Student: The target is the PaaX family transcriptional regulator C-terminal domain-containing protein from Micrococcaceae.

Target sequence: MRPKVAQWWDLTALDEQFGDFLSLYGGAVQQWSALVGENPGDALAASTPELRREAFRYYIPMLTLWRRFPYRDPSLPLEYLPEGWKGPAARNAFLSTHRLIAPLAAAHAHELIHSGARLAAP

Starting minibinder: MSMKEKVKKKVEEFKEQARKEIKEYNAEDEEDIEEMELFLWFNANESLQELLDENGYYKEEKEIFDPFEKEAKKLVKELRKKNGR

Predicted structure:
Amino acid sequence: MRPKVAQWWDLTALDEQFGDFLSLYGGAVQQWSALVGENPGDALAASTPELRREAFRYYIPMLTLWRRFPYRDPSLPLEYLPEGWKGPAARNAFLSTHRLIAPLAAAHAHELIHSGARLAAP
Amino acid sequence: MSMKEKVKKKVEEFKEQARKEIKEYNAEDEEDIEEMELFLWFNANESLQELLDENGYYKEEKEIFDPFEKEAKKLVKELRKKNGR
Repeated sequence: MRPKVAQWWDLTALDEQFGDFLSLYGGAVQQWSALVGENPGDALAASTPELRREAFRYYIPMLTLWRRFPYRDPSLPLEYLPEGWKGPAARNAFLSTHRLIAPLAAAHAHELIHSGARLAAP
Repeated sequence: MSMKEKVKKKVEEFKEQARKEIKEYNAEDEEDIEEMELFLWFNANESLQELLDENGYYKEEKEIFDPFEKEAKKLVKELRKKNGR
């Protein structure tokens, strides 16, 4: 049995990690909406292959980093979280960016599968 | 089947498919290698998401993600070796 609770109670280190995420991605949805608008469906429909590739190259590292965070709902009551807790802000930054550009990134990944030799072809 | 066994099975399926894709991929430059690397990470994330969807939300996603991440890192090394990088 793994001591899961002990891994999640270092709230200072976890909050620092959320701060690092915000440093990289806190402005991401604003930057992307300036490029593609605020509606993901419209963004996908109007996208170029180059835009979808750029979204893919941006999104995958962001998603992979987000997956490394421990579950953000610890057993401690929320009133005991450090003042200025960055979890909600980091979650909002991830989710808003994800909603906007994940379809673009997925479309590029799908194109790679179906055109398998495209990257190697002249 | 236990969740541990489901994770192990899904990781093996991910590895098998990834190795087929690496074998068939011919990179011409570093940008091509980086593209396939990101694609391997995309598939690792998708394999994890499929498992989570089949079993409901799971509080310990990091623990479940760790074996996918470990194998993805190995596969990136294999990709780079195959292409002389």

Every structure and binding effect here is a computer prediction, not a measurement.

The first variant is F42Y. In the binder's second helix, F42 rests against target F56, I60, A106 and A109. How does the substitution change binding?

Tutor: It boosts predicted binding greatly, so this variant becomes the reference, the design we build on and compare with. Y42 still lies against target F56, I60 and A109. Tyrosine keeps an aromatic ring on this hydrophobic patch, but the contacts don't explain why its hydroxyl helps.

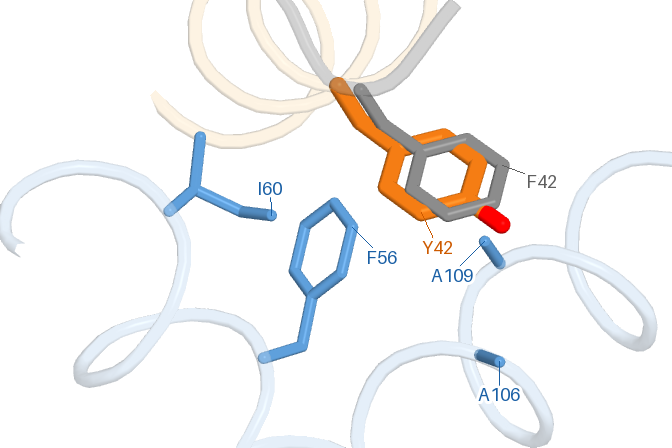
F42Y is shown with the old side chain in gray, the new one in orange, and target F56, I60, A106 and A109 in blue. These views use one predicted model apiece and draw its polar contacts as dashes; some don't hold up in repeat predictions, and the text doesn't count them.

Student: What is your verdict on E34N with E35L, in the same helix? Binder E34 forms a salt bridge with target R57, while binder E35 pairs with target R53 and R57, hydrogen-bonds to H108 and touches L112.

Tutor: Very unfavourable; predicted binding drops sharply, and the reference stays. The variant has no reliable placement on the target. Removing negative charge opposite the arginines is a likely cause, though the substitutions can't be judged separately.

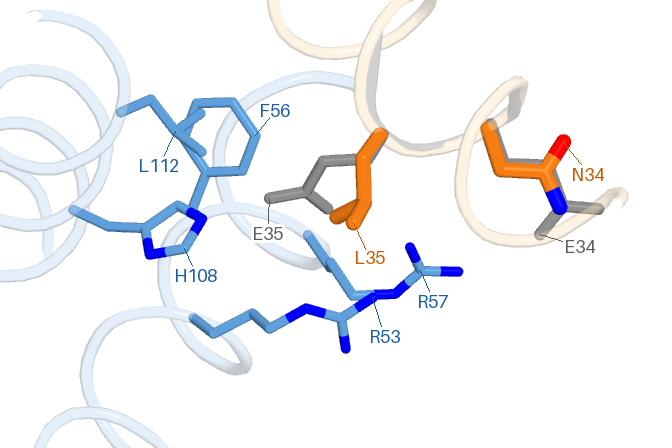
E34N and E35L are overlaid on the reference pose beside target R53, F56, R57, H108 and L112.

Student: E21, in the binder's first helix, has no lasting contact with the target. Is E21Y an improvement or a regression?

Tutor: A predicted improvement, and Y21 joins Y42 in the reference. The tyrosine only grazes target I113. It may cover a little hydrophobic surface, but so faint a contact hardly explains the gain.

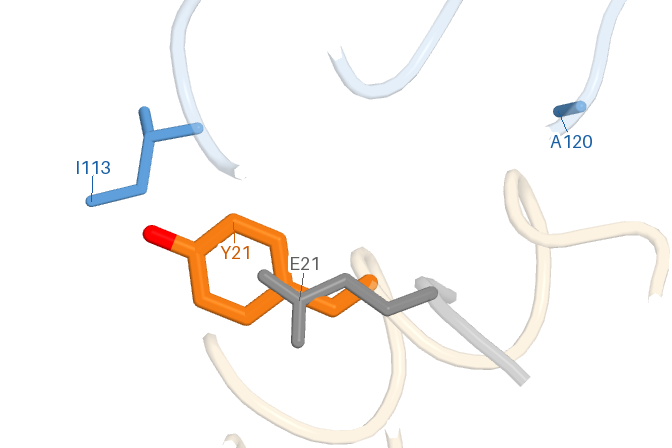
E21Y is shown with target I113 and A120.

Student: Binder Y42 sits against target F56, I60 and A109, and F65, in the binder's third helix, against target T64 and R67. Is Y42V with F65Y harmful or helpful?

Tutor: Very harmful, according to the prediction, so neither is kept. No convincing bound arrangement emerges. Valine is probably too small to fill the ring's space, and it favors helices less, but F65Y could also contribute.

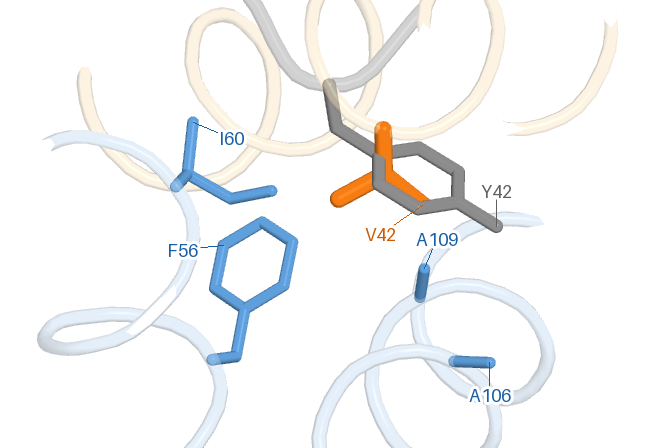
Y42V is shown with target F56, I60, A106 and A109.

Student: N26, in a binder loop, brushes target L119 and A120. What does N26F do to binding?

Tutor: It leaves predicted binding about as it is, and the reference keeps N26. The backbone of F26 hydrogen-bonds to the backbone of target R118. That bond needs no aromatic ring, so the larger side chain seems to add little.

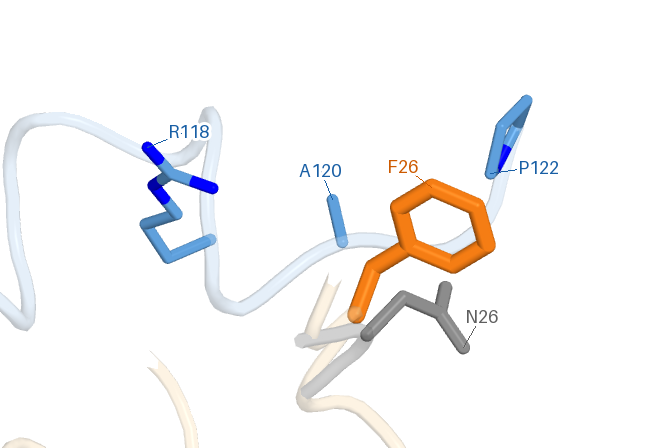
N26F is shown with target R118, A120 and P122.

Student: How would you judge Y42V paired with N45E? Binder Y42 covers target F56, I60 and A109. Further along the second helix, N45 touches target L63 and hydrogen-bonds to T64 and R67, including a backbone hydrogen bond with R67.

Tutor: Strongly unfavourable; modelled binding falls far, and the pair is dropped. There is no trustworthy complex to inspect. Both variants containing Y42V fare badly, which casts suspicion on losing the ring, but neither isolates it, and E45 might disturb the hydrogen bonds.

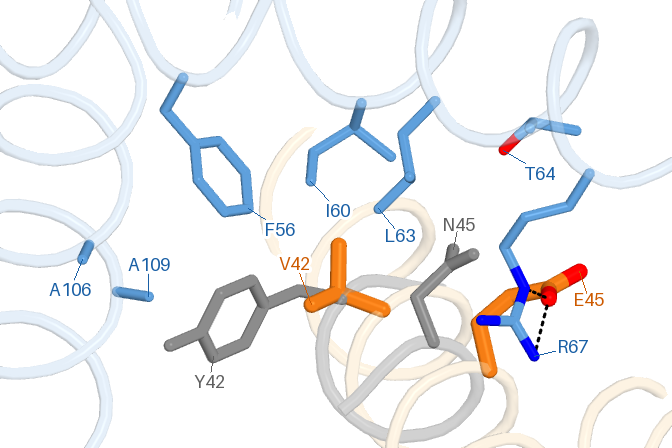
Y42V and N45E are shown with target F56, I60, L63, T64, R67, A106 and A109.

Student: Back at binder N26, with its light touch on target L119 and A120, is N26Q a step up or down from the reference?

Tutor: Neither; it is predicted to perform on par and isn't adopted. Q26 just skims target A120, so the longer amide apparently finds no useful partner.

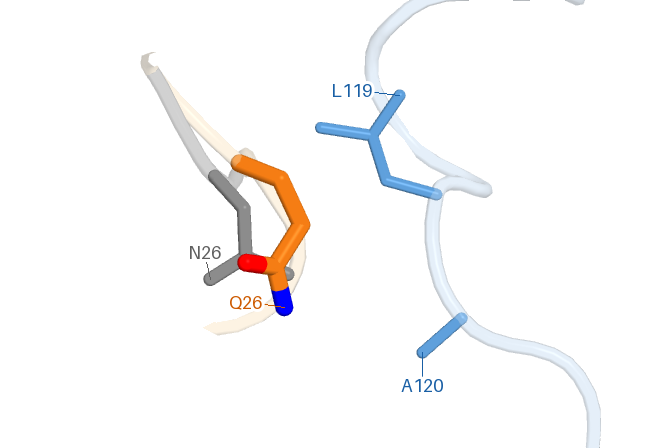
N26Q is shown with target L119 and A120.

Student: In the reference, binder E35 makes a salt bridge with target R53, hydrogen-bonds to H108 and leans on L112. Does E35R hurt or help?

Tutor: It hurts badly in the prediction, so E35 stays. The binder can no longer be placed with confidence. Arginine would give up the salt bridge and bring positive charge near target R53 and R57. This fits the earlier loss with the pair containing E35L and suggests that the site needs an acid.

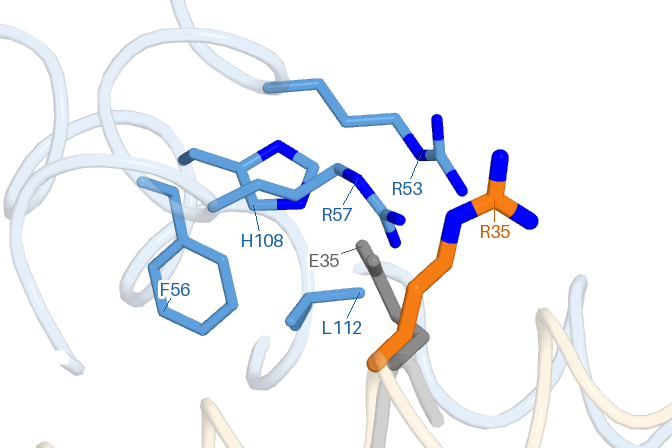
E35R is overlaid on the reference pose beside target R53, F56, R57, H108 and L112.

Student: L38, in the binder's second helix, nestles among target F56, R57, I60 and P61. How does L38A affect binding?

Tutor: It severely erodes predicted binding and is discarded. A38 reaches only target F56, and a salt bridge gained between binder E34 and target R57 doesn't compensate. Alanine suits a helix well, so lost hydrophobic packing is the likely cause.

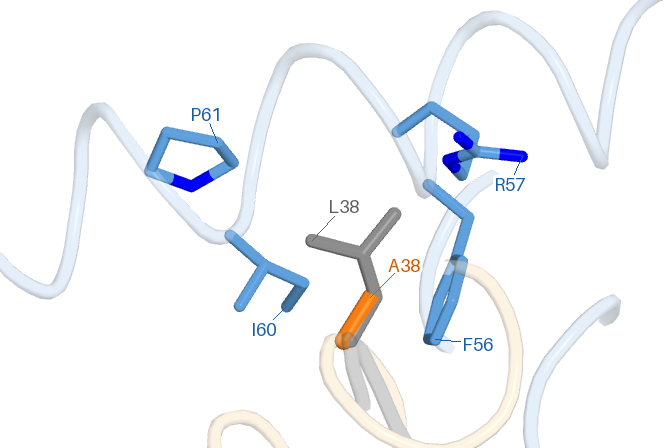
L38A is shown with target F56, R57, I60 and P61.

Student: N26D puts a charge on the binder loop where asparagine lightly meets target L119 and A120. What is the verdict?

Tutor: Neutral; computed binding is flat, and the reference is unchanged. D26 makes only glancing contact with target R118, without a salt bridge. With aromatic, amide and acidic replacements all on par, this side chain seems to matter little.

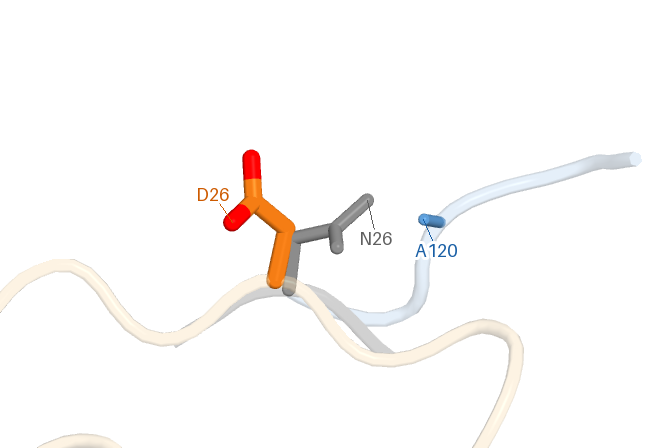
N26D is shown with target A120.

Student: E31, in the binder's second helix, lies against target R53 and forms a salt bridge with it. Does E31R improve on the reference or fall behind?

Tutor: Neither; the prediction puts them about level, and E31 is retained. R31 still touches target R53, now with like charges close together, but it also forms a salt bridge with target E50. The new pairing may offset the lost one, which would explain why charge reversal is tolerated here.

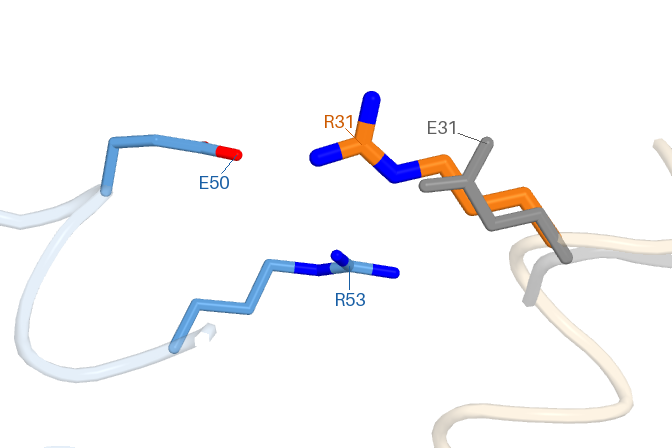
E31R is shown with target E50 and R53.

Student: Toward the other end of that helix, binder Q49 hydrogen-bonds to target R67. Is Q49A harmful or helpful?

Tutor: Harmful, apparently, as predicted binding weakens, and Q49 stays. A49 scarcely reaches target R67. A methyl group cannot accept a hydrogen bond from arginine, which probably accounts for the loss.

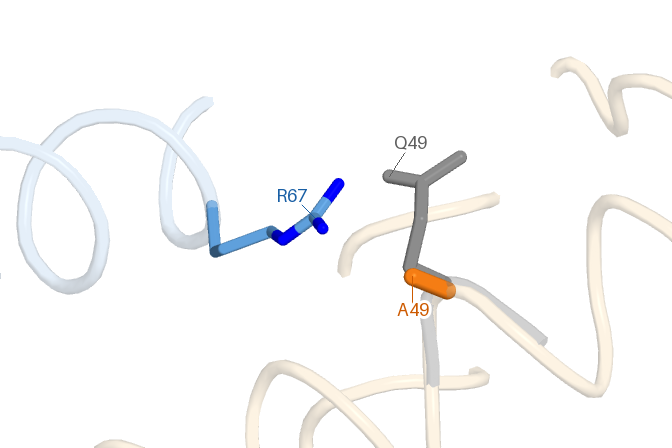
Q49A is shown with target R67.

Student: E61, in the binder's third helix, forms salt bridges with target R67 and R72. What does E61Q do?

Tutor: It erodes modelled binding and isn't kept. Q61 touches target R67 and hydrogen-bonds to it, but the salt bridges are gone. Since glutamine is nearly the same size as glutamate, the charge appears to be what counts.

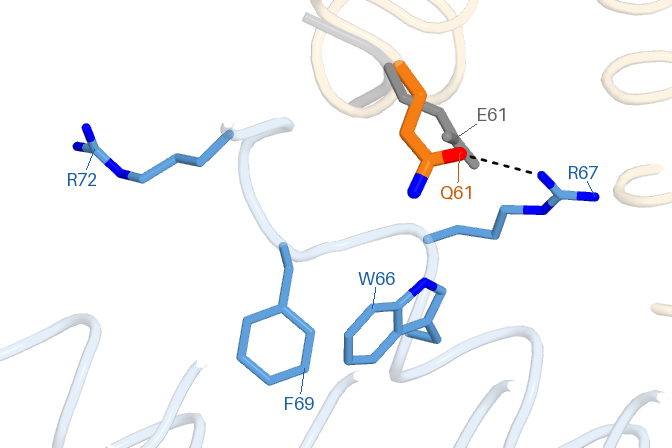
E61Q is shown with target W66, R67, F69 and R72.

Student: And your verdict on E61R, replacing that same partner of target R67 and R72?

Tutor: Unfavourable; predicted binding goes down, so E61 remains. R61 merely brushes target Y71. Binder K62 loses its packing against target R68 and F69, as does binder F39 against target F56, although binder E34 gains a salt bridge with target R57 and binder E35 settles against target H108. As with glutamine, the missing negative charge is the simplest explanation.

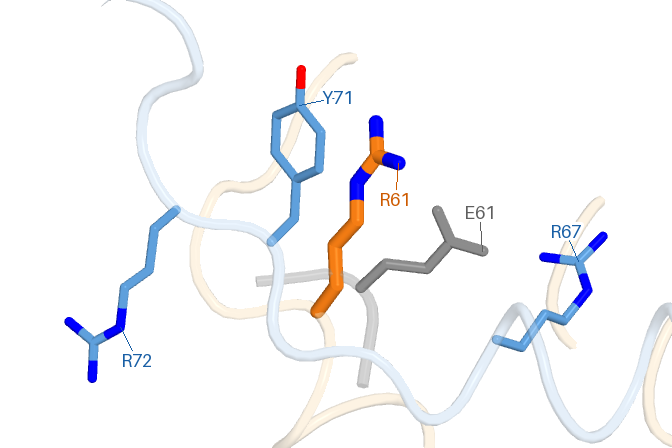
E61R is shown with target R67, Y71 and R72.

Student: Binder N45 touches target L63 and hydrogen-bonds to T64 and R67, while N83, in the binder's third helix, has no stable target contact. Is N45H with N83Y an improvement or a regression?

Tutor: An improvement in predicted binding, and both enter the reference. H45 preserves the hydrogen bonds and now presses against target T64 and R67 as well as L63. Y83 still finds no steady partner.

Elsewhere, binder E24 gains contact with target A120 and binder E34 pairs with target R57, while binder F65 leaves target T64 and binder K73 nears the like-charged target R68. Histidine's broader packing is a plausible reason for the gain, but neither substitution is tested alone.

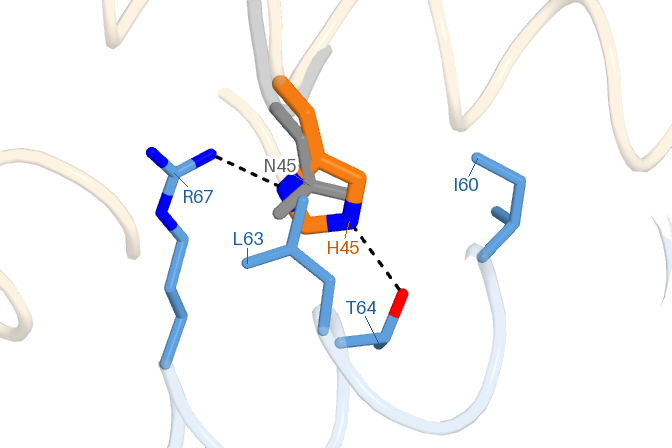
N45H is shown with target I60, L63, T64 and R67.

Student: E24, in the binder's first helix, touches target A120, and their backbones share a hydrogen bond. E69, in its third helix, rests on target R68 and forms a salt bridge with it. Does E24D with E69Q hurt or help?

Tutor: Neither, going by the prediction, so the reference stands. D24 keeps the backbone bond, Q69 lies against target R68 and hydrogen-bonds to it, and binder E28 gains packing and a salt bridge with target R118. These contacts may make up for the lost charge pair.

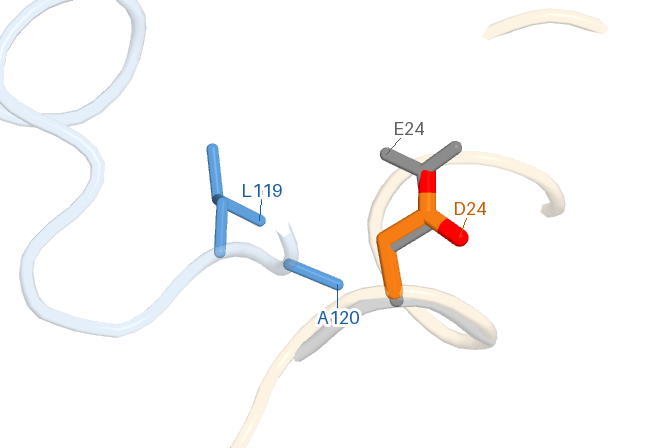
E24D is shown with target L119 and A120.

Student: Which design is best overall?

Tutor: The one carrying E21Y, F42Y, N45H and N83Y. It is predicted to bind far better than the starting design, and its interface is modelled with confidence.

Final sequence: MSMKEKVKKKVEEFKEQARKYIKEYNAEDEEDIEEMELFLWYNAHESLQELLDENGYYKEEKEIFDPFEKEAKKLVKELRKKYGR

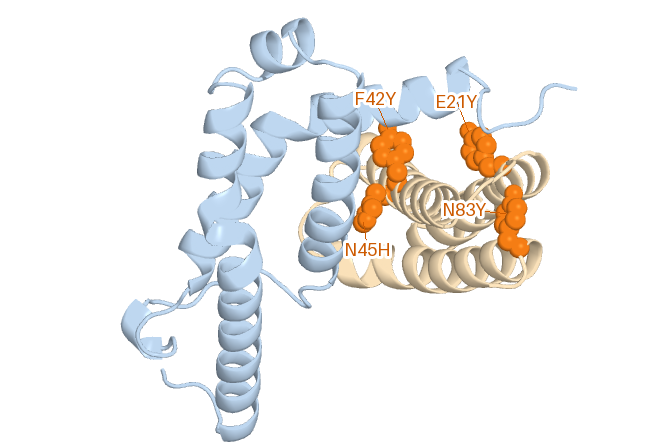
The final complex is shown with the target in pale blue, the binder in pale orange, and the side chains that differ from the start as orange spheres.

Student: So what does this target want from a binder?

Tutor: The predictions favor a helix that lays bulky side chains on the hydrophobic patch around target F56 and I60. That means leucine at binder position 38 and an aromatic ring at 42, with tyrosine preferred over phenylalanine. Binder F39 also covers this surface, though it is never varied.

Around the patch, they favor partners for the target's arginines: binder E35 for R53 and R57, binder E61 for R67 and R72, and a hydrogen-bond acceptor such as binder Q49 for R67. Binder Y21, which ends up against target L119, is also favored, as is binder H45, at least together with Y83.

Binder position 26 tolerates varied side chains, and E31R and the E24D and E69Q pair make little predicted difference. The predictions argue against trimming binder L38 or Q49 to alanine, reversing the charge at 35, removing or reversing it at 61, and probably giving up the ring at 42.